# Nanobody variants against a bacterial eCIS core domain-containing protein

The target was a bacterial eCIS core domain-containing protein: MNGVRIIERSWLARVARRNLRVKRVAMVLGGTIHLSGATREEFLQSDAWVAHELAHLEQFRRYGIVRFVMLYLLESARHGYHHNRFEVAARQAERVASSAKER

The starting nanobody, numbered sequentially along its chain, was: EVQLLESGGGEVQPGGSLRLSCAASGFTVSTNPMHWYRQAPGKQREWVSTIYAYGYIHYASSVKGRFTISRDNAKNTLYLQMSSLRAEDTAVYYCAKYEDDEYPENPDPYWGQGTLVTVKP

Predicted complex (target, then binder):
Amino acid sequence: MNGVRIIERSWLARVARRNLRVKRVAMVLGGTIHLSGATREEFLQSDAWVAHELAHLEQFRRYGIVRFVMLYLLESARHGYHHNRFEVAARQAERVASSAKER
Amino acid sequence: EVQLLESGGGEVQPGGSLRLSCAASGFTVSTNPMHWYRQAPGKQREWVSTIYAYGYIHYASSVKGRFTISRDNAKNTLYLQMSSLRAEDTAVYYCAKYEDDEYPENPDPYWGQGTLVTVKP
């Protein structure tokens, strides 16, 4: 994971974790992955989870922070979270990295 | 049209090294996520590594620290440098490119023909 900043026990991620009422969360802002409820090692051991967040890092790098946030919110308003195209792409990245688990 | 051609496979002893190449045509390697997969005899294909268009790199845990993915934009070519090879790395290696990185209407990737890597016992 060279060139990727990961912050454990991030305040931003903690707010998201509490609002979503989940045990652990990762969220991307700019070039940084913010964790709450999971350690760096726990996160890095999950190829699917890492792939999901790397897809978001790629999206931030492609569009820039302001433009990506605007596009993301517009997409969520039009299609909802599950069908948001940026989340669809992140889930596809999960499936790519998860193929090693298929039998 | 999209075409992928893998090369560089061969026989090596344990601990050896090989560099695989994937020559691409019909699209630009540097602006697309590119992937390596491998398929051992009698097993399903498994993901090995990804290089994203903007340079993020991700490895399967089984190869991390031993394999290096890279690309040469001038040659429109993807590489996989393999080192510290083990018997379990014996497989046909494929490069892959997915149709759409934002709106994947078809989840199936384009595949190359594959290149065989054999690590002798």
């Amino acid at each position: 994971m060279n060139g990727v900043r990961i912050i454990e026990r991030s305040w931003l991620a903690r707010v998201a974790r509490r609002n979503l009422r989940v045990k652990r969360v990762a969220m991307v802002l700019g070039g940084t992955i913010h964790l709450s409820g999971a350690t760096r090692e726990e996160f890095l051991q999950s190829d699917a989870w890492v792939a999901h967040e790397l897809a978001h890092l790629e999206q931030f790098r492609r569009y820039g922070i302001v433009r990506f946030v605007m596009l993301y919110l517009l997409e969520s308003a039009r299609h909802g979270y599950h069908h948001n195209r940026f989340e669809v792409a992140a889930r596809q990245a999960e499936r790519v990295a998860s193929s090693a688990k298929e039998r | 049209e999209v075409q992928l051609l893998e090369s560089g496979g061969g026989e090596v002893q344990p601990g050896g090294s090989l560099r695989l190449s994937c020559a691409a045509s019909g699209f630009t390697v540097s602006t697309n996520p590119m992937h390596w997969y491998r398929q051992a005899p009698g097993k399903q294909r498994e993901w090995v590594s990804t290089i994203y268009a903007y340079g993020y790199i991700h490895y399967a845990s089984s190869v991390k620290g031993r394999f290096t993915i890279s690309r040469d934009n001038a040659k429109n070519t993807l590489y996989l440098q393999m080192s510290s090879l083990r018997a379990e790395d014996t497989a046909v290696y494929y490069c892959a490119k997915y149709e759409d990185d934002e709106y994947p209407e078809n989840p199936d990737p384009y595949w190359g023909q594959g290149t065989l890597v054999t690590v002798k016992p």

All structures and outcomes here were computed predictions, and none was checked by experiment.

## 1. Tyr56Lys, Glu102Phe and Pro107Trp

Tyr56Lys, Glu102Phe and Pro107Trp in the binder's loops were predicted to disfavor binding strongly. In CDR2, Tyr56 had lain against target Val4, Leu54, Leu57, Glu58 and Arg61, hydrogen-bonding to the arginine. In CDR3, Glu102 had formed a salt bridge with target Arg62, while Pro107 only grazed target Gln92.

The variant could not be placed reliably. Lysine seemed a poor match for a greasy patch bordered by arginine, although any of the mutations could have contributed. The starting nanobody remained the working design.

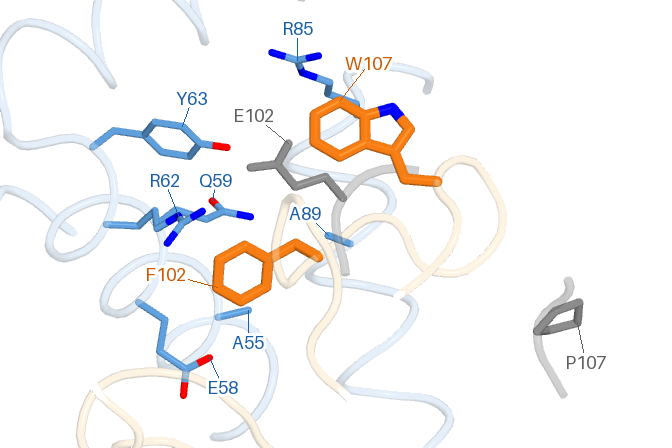
Glu102Phe and Pro107Trp near target Arg62, Tyr63 and Arg85, with old side chains in gray, new ones in orange and target residues in blue. The close-ups each come from a single predicted structure, whose polar contacts are dashed; some don't hold up in repeat predictions, and the text doesn't count them.

## 2. Tyr59Trp

The modelled interaction between the target and the Tyr59Trp variant was essentially unaffected. This CDR2 tyrosine had only brushed target Asp47, and the larger tryptophan rested against target Met1. Contact with the end of a chain, which is often mobile, apparently added little, and the mutation was not kept.

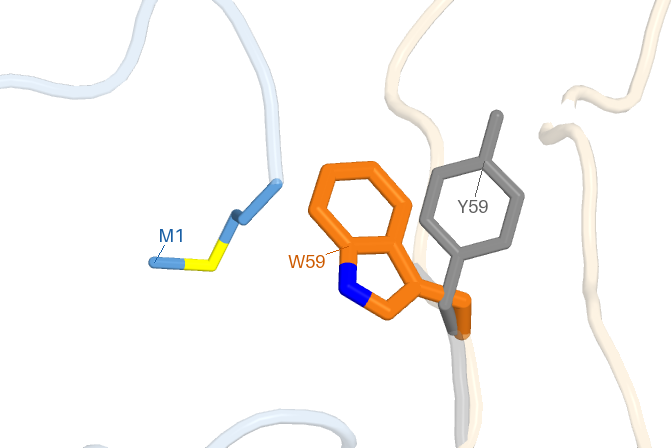
Tyr59Trp beside target Met1.

## 3. Tyr54Leu, Asp100Gly and Asp101Arg

When Tyr54Leu, Asp100Gly and Asp101Arg were introduced into the working design, predicted binding declined. Tyr54 in CDR2 had leaned on target Glu58, Arg61 and Arg62, with backbone hydrogen bonds to Glu58 and Arg61. Leucine gave up the Arg62 contact and the bond to Arg61.

In CDR3, neither residue at position 100 engaged the target steadily, while Arg101 pressed more closely on target Ala89 than the aspartate had. The thinner CDR2 contact may have been responsible, as may the loss of negative charge near an arginine-rich surface.

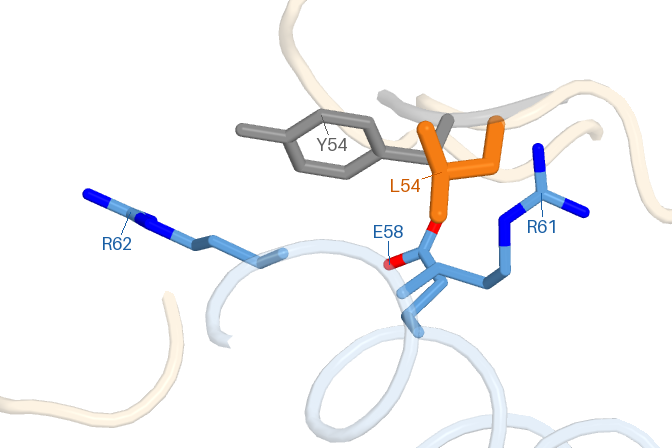
Tyr54Leu with target Glu58, Arg61 and Arg62.

## 4. Ala53Thr, Glu102Asp and Tyr103Phe

Within the binding region, Ala53Thr, Glu102Asp and Tyr103Phe together disfavored binding in the model. Binder position 53 kept its backbone hydrogen bond to target Glu58, so the visible losses lay in CDR3. Glu102 had reached target Arg62 for a salt bridge and Tyr63 for a hydrogen bond, whereas the shorter aspartate merely skimmed Arg62 and Arg85.

Binder Phe103 still lay against target Arg85 but lacked the tyrosine's hydrogen bond to it. These lost polar contacts were a plausible cause of the decline.

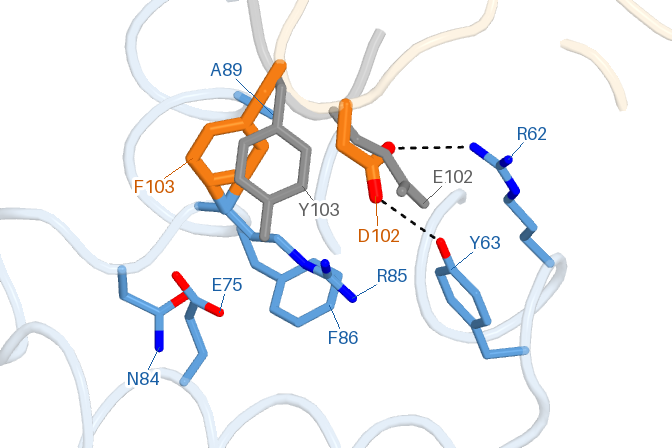
Glu102Asp and Tyr103Phe among target Arg62, Tyr63, Glu75 and Arg85.

## 5. Tyr54Ser and Ile57Thr

The interaction of the Tyr54Ser and Ile57Thr variant with the target was predicted to suffer. Serine still touched target Glu58 and Arg61, but the backbone hydrogen bonds and the reach to Arg62 were gone. Binder Thr57 stayed peripheral, like the isoleucine, making glancing contact with target Met1, Asn2 and Leu54. That made position 54 the likelier source of the loss, though it was not changed alone.

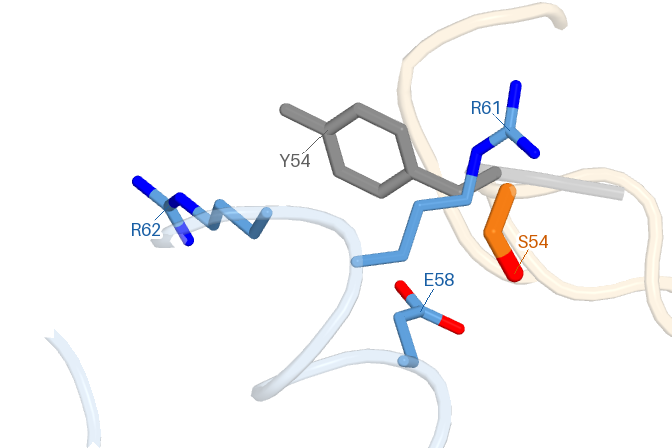
Tyr54Ser facing target Glu58, Arg61 and Arg62.

## 6. Tyr54Lys and Glu102Asp

With Tyr54Lys and Glu102Asp in the working design, computed binding fell sharply, and no dependable bound arrangement emerged. Both original side chains had contacted target Arg62, one from CDR2 and the other from CDR3. Lysine would have brought positive charge toward target Arg61 and Arg62 just as the acid pairing with Arg62 was shortened, which suggested an electrostatic penalty.

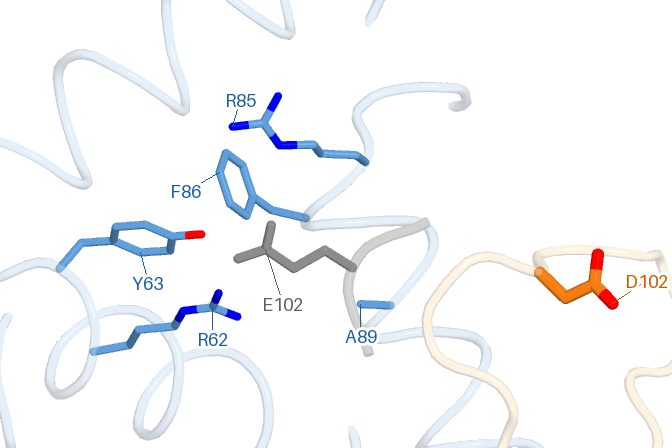
Glu102Asp near target Arg62, Tyr63 and Arg85, with the variant laid onto the earlier design's pose.

## 7. Tyr54Lys, His58Asn and Tyr103Thr

The loop mutations Tyr54Lys, His58Asn and Tyr103Thr were predicted to weigh heavily against binding. Binder His58 had covered target Asp47, Val50, Ala51 and Leu54 along one face of a helix, while the tyrosines had lain against target arginines.

Each mutation removed a flat ring from the interface. The lost packing surface may have been too much to absorb, but the complex was too uncertain to show what the replacements did.

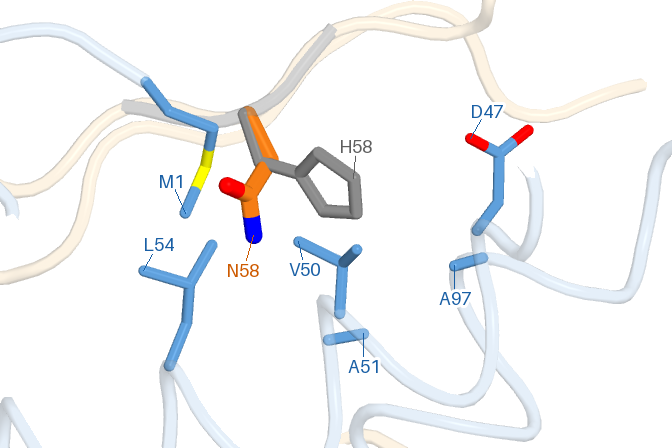
His58Asn superposed on the earlier design's pose, with target Asp47, Val50, Ala51 and Leu54.

## 8. His58Tyr, Glu102Tyr and Pro107Ser

For the variant carrying His58Tyr, Glu102Tyr and Pro107Ser, the modelled interaction suffered badly, and the nanobody's position was left unresolved. A tyrosine at binder position 58 might have crowded the helix around target Val50 and Ala51. The CDR3 mutations also removed the charge that had paired with target Arg62 and a proline near target Gln92, and these effects could not be separated.

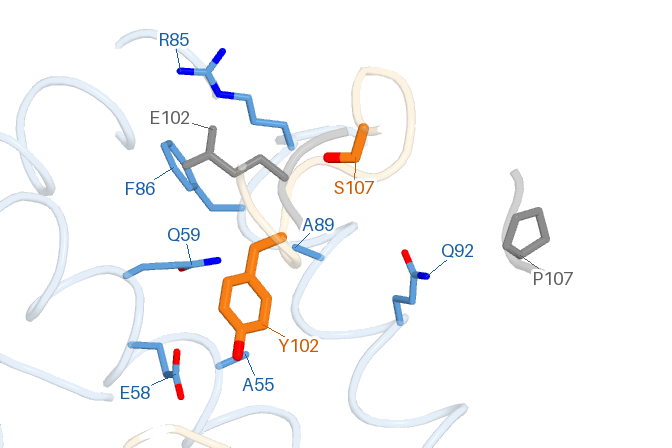
Glu102Tyr and Pro107Ser with target Glu58, Arg85, Phe86 and Gln92.

## 9. Tyr54Leu and Pro107Ser

When Tyr54Leu and Pro107Ser were introduced, binding was predicted to decline. This time leucine preserved the tyrosine's contacts with target Glu58, Arg61 and Arg62, including the backbone hydrogen bonds, and serine lost only a faint touch on target Gln92. The contacts therefore explained little. A poorer fit of leucine against the arginines, or a looser CDR3, remained possible.

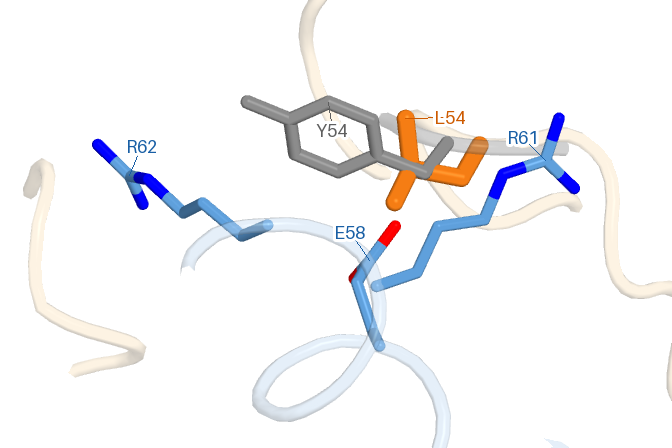
Tyr54Leu alongside target Glu58, Arg61 and Arg62.

## 10. Tyr52Arg, Glu102Trp and Pro107Ser

Tyr52Arg, Glu102Trp and Pro107Ser in the binding loops strongly disfavored computed binding. Tyr52 in CDR2 had rested on target Leu54 and Glu58. Arginine might in principle have paired with that glutamate, but no credible complex was obtained. Adding a positive charge while removing binder Glu102 probably suited the nearby target arginines poorly, and the tryptophan's bulk may have added to the difficulty.

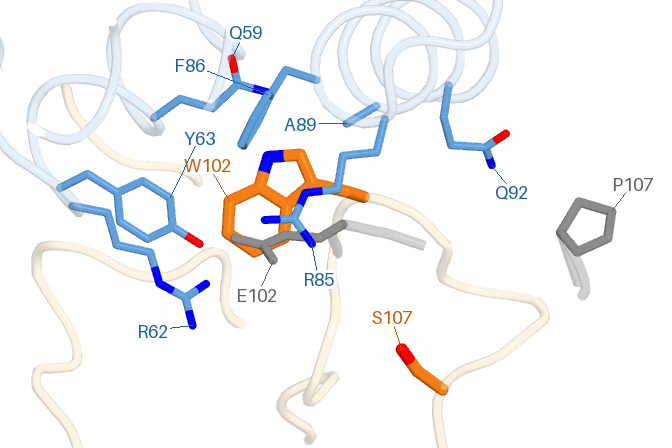
Glu102Trp and Pro107Ser near target Arg62, Tyr63, Arg85 and Gln92.

## 11. Tyr54Gly, Glu102Tyr and Pro104Asp

The interaction between the target and the Tyr54Gly, Glu102Tyr and Pro104Asp variant was predicted to benefit. At the mutated sites there was little sign of why. Glycine kept only the backbone hydrogen bond to target Glu58. Binder Tyr102 replaced the salt bridge to target Arg62 with a hydrogen bond and leaned on Arg85. Asp104 scarcely reached target Val88, whereas the proline had sat against Val88 and Gln92.

The neighboring binder Glu105, however, now settled against target Val88 and Arg91 and formed a salt bridge with the latter. Replacing the proline may have let CDR3 rearrange along this helix, though that mutation was not isolated. All three were carried into the new working design.

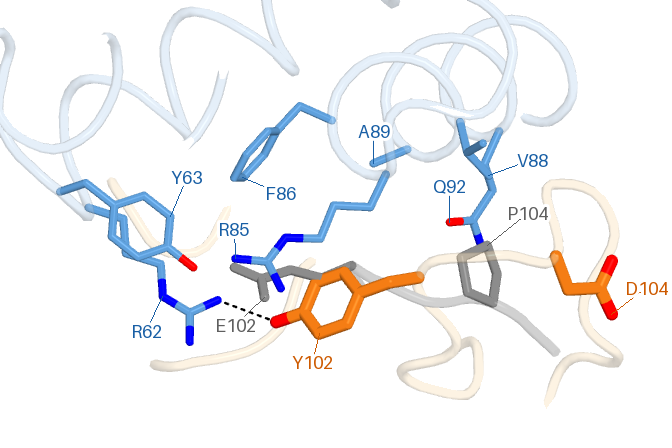
Glu102Tyr and Pro104Asp with target Arg62, Arg85, Val88 and Gln92.

## 12. Glu105Asp

When Glu105Asp was introduced into that design, predicted binding improved. The glutamate had stretched across target Val88, Arg91, Gln92 and Arg95, forming salt bridges with the arginines. Aspartate kept those bridges, let go of Gln92 and added a backbone hydrogen bond to Arg95.

Elsewhere in the binder, Tyr52 gained contact with target Glu58, Gly54 a backbone hydrogen bond to target Arg61, and Tyr103 a hydrogen bond to target His79, while Tyr102 lost its bond to target Arg62. The shorter side chain seemed to let both loops seat better. Asp105 joined the working design.

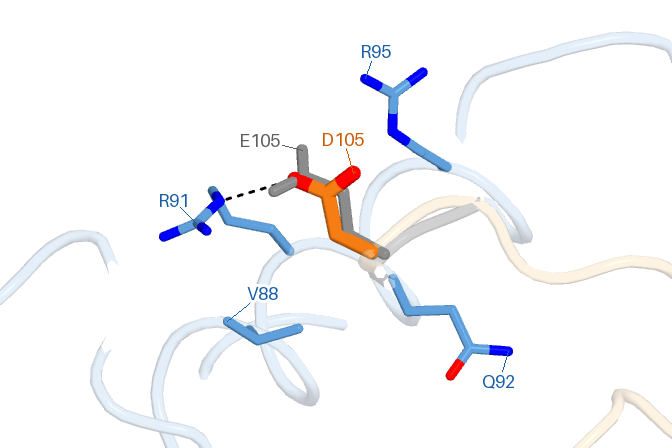
Glu105Asp among target Val88, Arg91, Gln92 and Arg95.

## 13. Gly54Tyr and Tyr102Glu

Gly54Tyr and Tyr102Glu, which returned both positions to their starting residues, favored binding in the model. Tyr54 retained the glycine's backbone hydrogen bonds and again lay against target Glu58, Arg61 and Arg62. Binder Glu102 now formed its salt bridge with target Arg85, rather than Arg62 as at the start, and Tyr103 gained contact with target Glu75.

Added packing and the new charge pair could each have helped. The result also suggested that Pro104Asp had been the useful part of variant 11. Both reversions were carried forward.

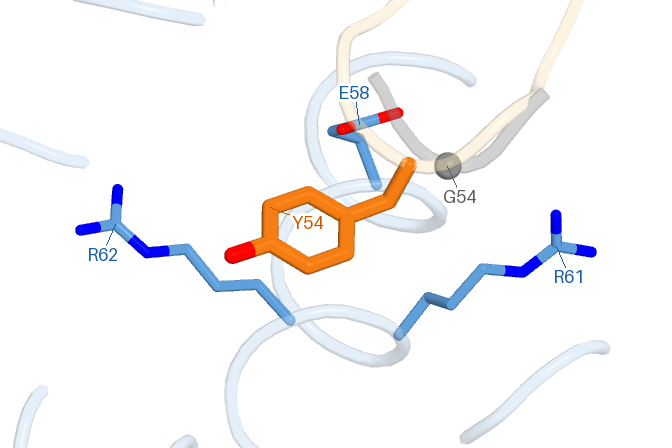
Gly54Tyr against target Glu58, Arg61 and Arg62.

## 14. Tyr52Asp, Glu102Tyr and Asn106Asp

The computed interaction of the Tyr52Asp, Glu102Tyr and Asn106Asp variant with the target suffered severely, leaving no trustworthy geometry. Aspartate at binder position 52 would have removed a ring from target Leu54 and set a like charge beside target Glu58, a plausible source of trouble. Tyrosine at 102 would have forfeited the salt bridge to target Arg85, but it had been tolerated in variants 11 and 12. Asn106 had contacted target Arg95, and whether an acid suited that spot could not be judged.

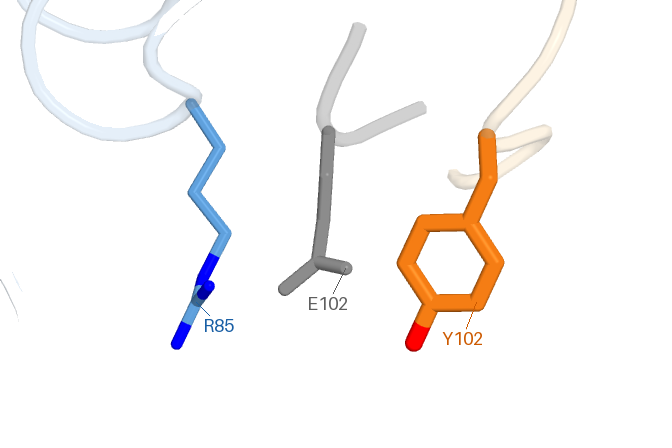
Glu102Tyr beside target Arg85, with the variant placed on the earlier design's pose.

## 15. Pro109Gly

Once Pro109Gly was introduced into the working design, predicted binding dropped steeply. Neither residue made lasting contact with the target, yet earlier in CDR3, Glu102 lost its salt bridge to target Arg85, and Tyr103 lost its hydrogen bond and packing with target Glu75.

Proline restricts the backbone and glycine frees it, so Pro109 probably held the loop in a shape that presented those side chains. The proline was retained.

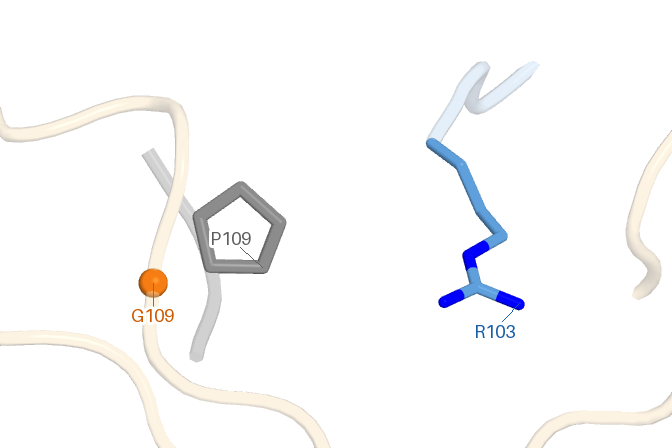
Pro109Gly with the target's Arg103.

## 16. Tyr56Phe, His58Leu and Pro109Tyr

Within the binding region, Tyr56Phe, His58Leu and Pro109Tyr were predicted to disfavor binding greatly, and the variant found no well-defined position. Phenylalanine lacked the hydroxyl that presumably bonded to target Arg61, and leucine offered a different shape to the surface around target Val50 and Ala51. Since replacing Pro109 alone had already been costly, the CDR2 mutations could not be blamed with any certainty.

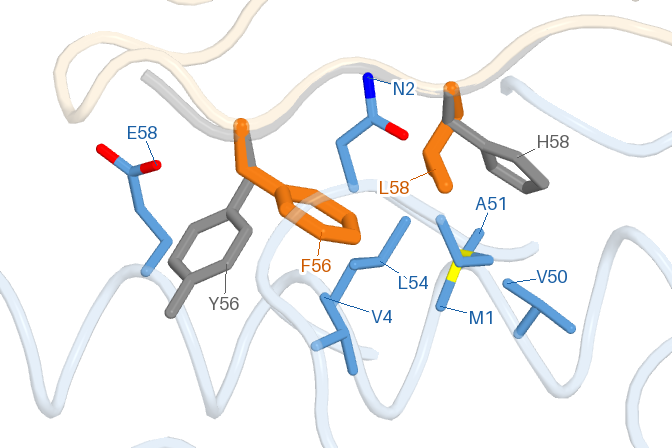
Tyr56Phe and His58Leu overlaid on the earlier design's pose, near target Val4, Val50, Ala51, Leu54 and Glu58.

## 17. Asp105Ala

The modelled interaction between the target and the Asp105Ala variant was about unchanged. Alanine still touched target Arg91 but lost the salt bridges to Arg91 and Arg95, the backbone hydrogen bond to Arg95 and the contact with Val88.

Exposed salt bridges often barely repay the cost of shedding water, which may have applied here. Together with variant 12, this suggested that a short side chain at binder position 105 mattered more than its charge. The working design kept the aspartate.

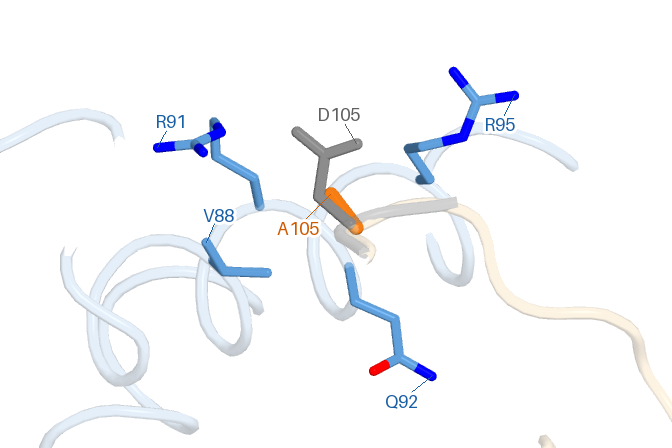
Asp105Ala with target Val88, Arg91, Gln92 and Arg95.

## 18. Asp104Gln

When Asp104Gln was introduced, computed binding declined. Both side chains only grazed target Val88, and the changes appeared on either side: binder Tyr103 lost contact with target His79, and Asp105 lost its packing and salt bridge with target Arg91.

That bridge had seemed dispensable in variant 17, so its loss was probably a symptom of a shifted loop. Asp104 may have helped to shape CDR3 or to complement the target's local positive charge, and it was kept.

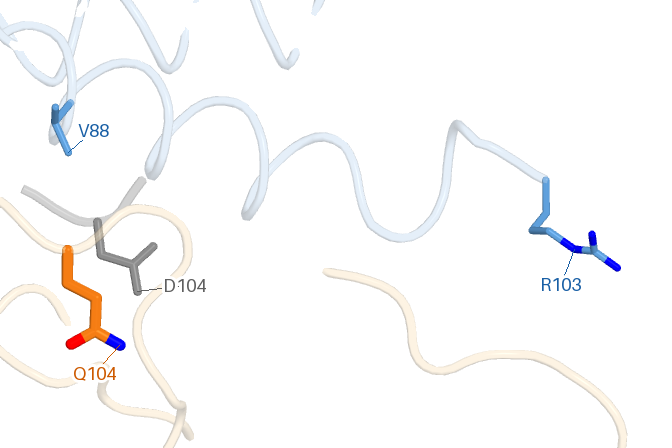
Asp104Gln near target Val88 and Arg103.

## 19. Thr50Asn, Tyr56Lys and Tyr98Ser

Thr50Asn, Tyr56Lys and Tyr98Ser on the binding face were predicted to work strongly against binding. Binder Tyr98 had rested on target Val96, which Thr50 also lightly touched, and serine would have left that hydrophobic side chain less covered. As in variant 1, lysine replaced the tyrosine spanning target Val4, Leu54 and Leu57, and again the complex could not be modelled with confidence. The repetition implicated position 56 without isolating it.

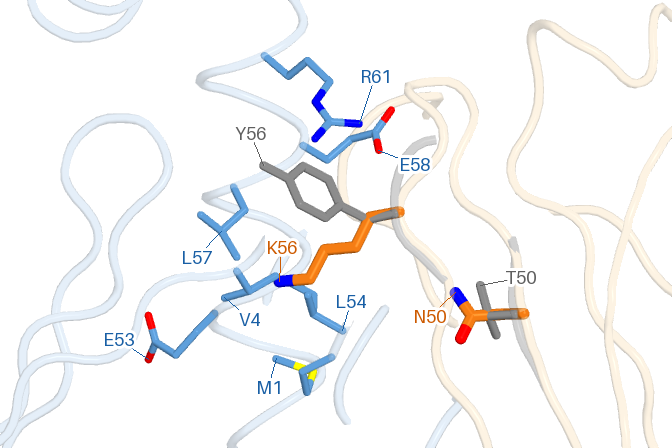
Tyr56Lys and Thr50Asn laid onto the earlier design's pose, with target Val4, Leu54, Leu57, Glu58 and Arg61.

## The final design and what the target wanted

The best design overall was variant 13, which differed from the start only by Pro104Asp and Glu105Asp. It was predicted to bind far better, with a confidently modelled interface.

Its sequence was: EVQLLESGGGEVQPGGSLRLSCAASGFTVSTNPMHWYRQAPGKQREWVSTIYAYGYIHYASSVKGRFTISRDNAKNTLYLQMSSLRAEDTAVYYCAKYEDDEYDDNPDPYWGQGTLVTVKP

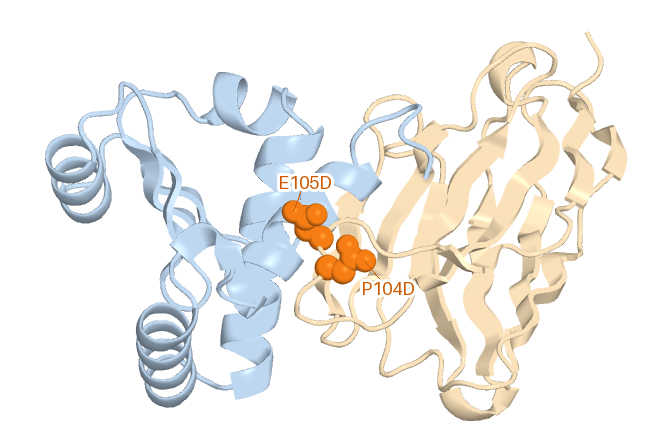
The whole final complex, with the target in pale blue, the binder in pale orange and the side chains of Pro104Asp and Glu105Asp as orange spheres.

The predictions favored an aromatic CDR2 against the target's helical surface from Asp47 to Arg62. Binder Tyr52, Tyr54, Tyr56 and His58 supplied the packing, supported by backbone hydrogen bonds at positions 53 and 54, although the evidence for each ring came from combined mutations. Binder His35, Trp47 and Tyr98 gathered around target Val96.

In CDR3, they favored an acidic loop of the appropriate shape facing the target's arginines. Binder Glu102 paired with target Arg85, Tyr103 lay among target Glu75, His79 and Arg85, and Asn106 and Pro107 met target Arg95 and Gln92, respectively. Aspartate was preferred at binder position 104, a short side chain such as aspartate or alanine at 105, and proline at 109.

The predictions argued against glycine at binder position 109 and glutamine at 104, and against combinations that put lysine at 54 or 56, put either charge at 52, or replaced His58. Positions 104 and 109 influenced predicted binding while hardly touching the target, so preserving the shape of CDR3 appeared to matter alongside choosing its contacts.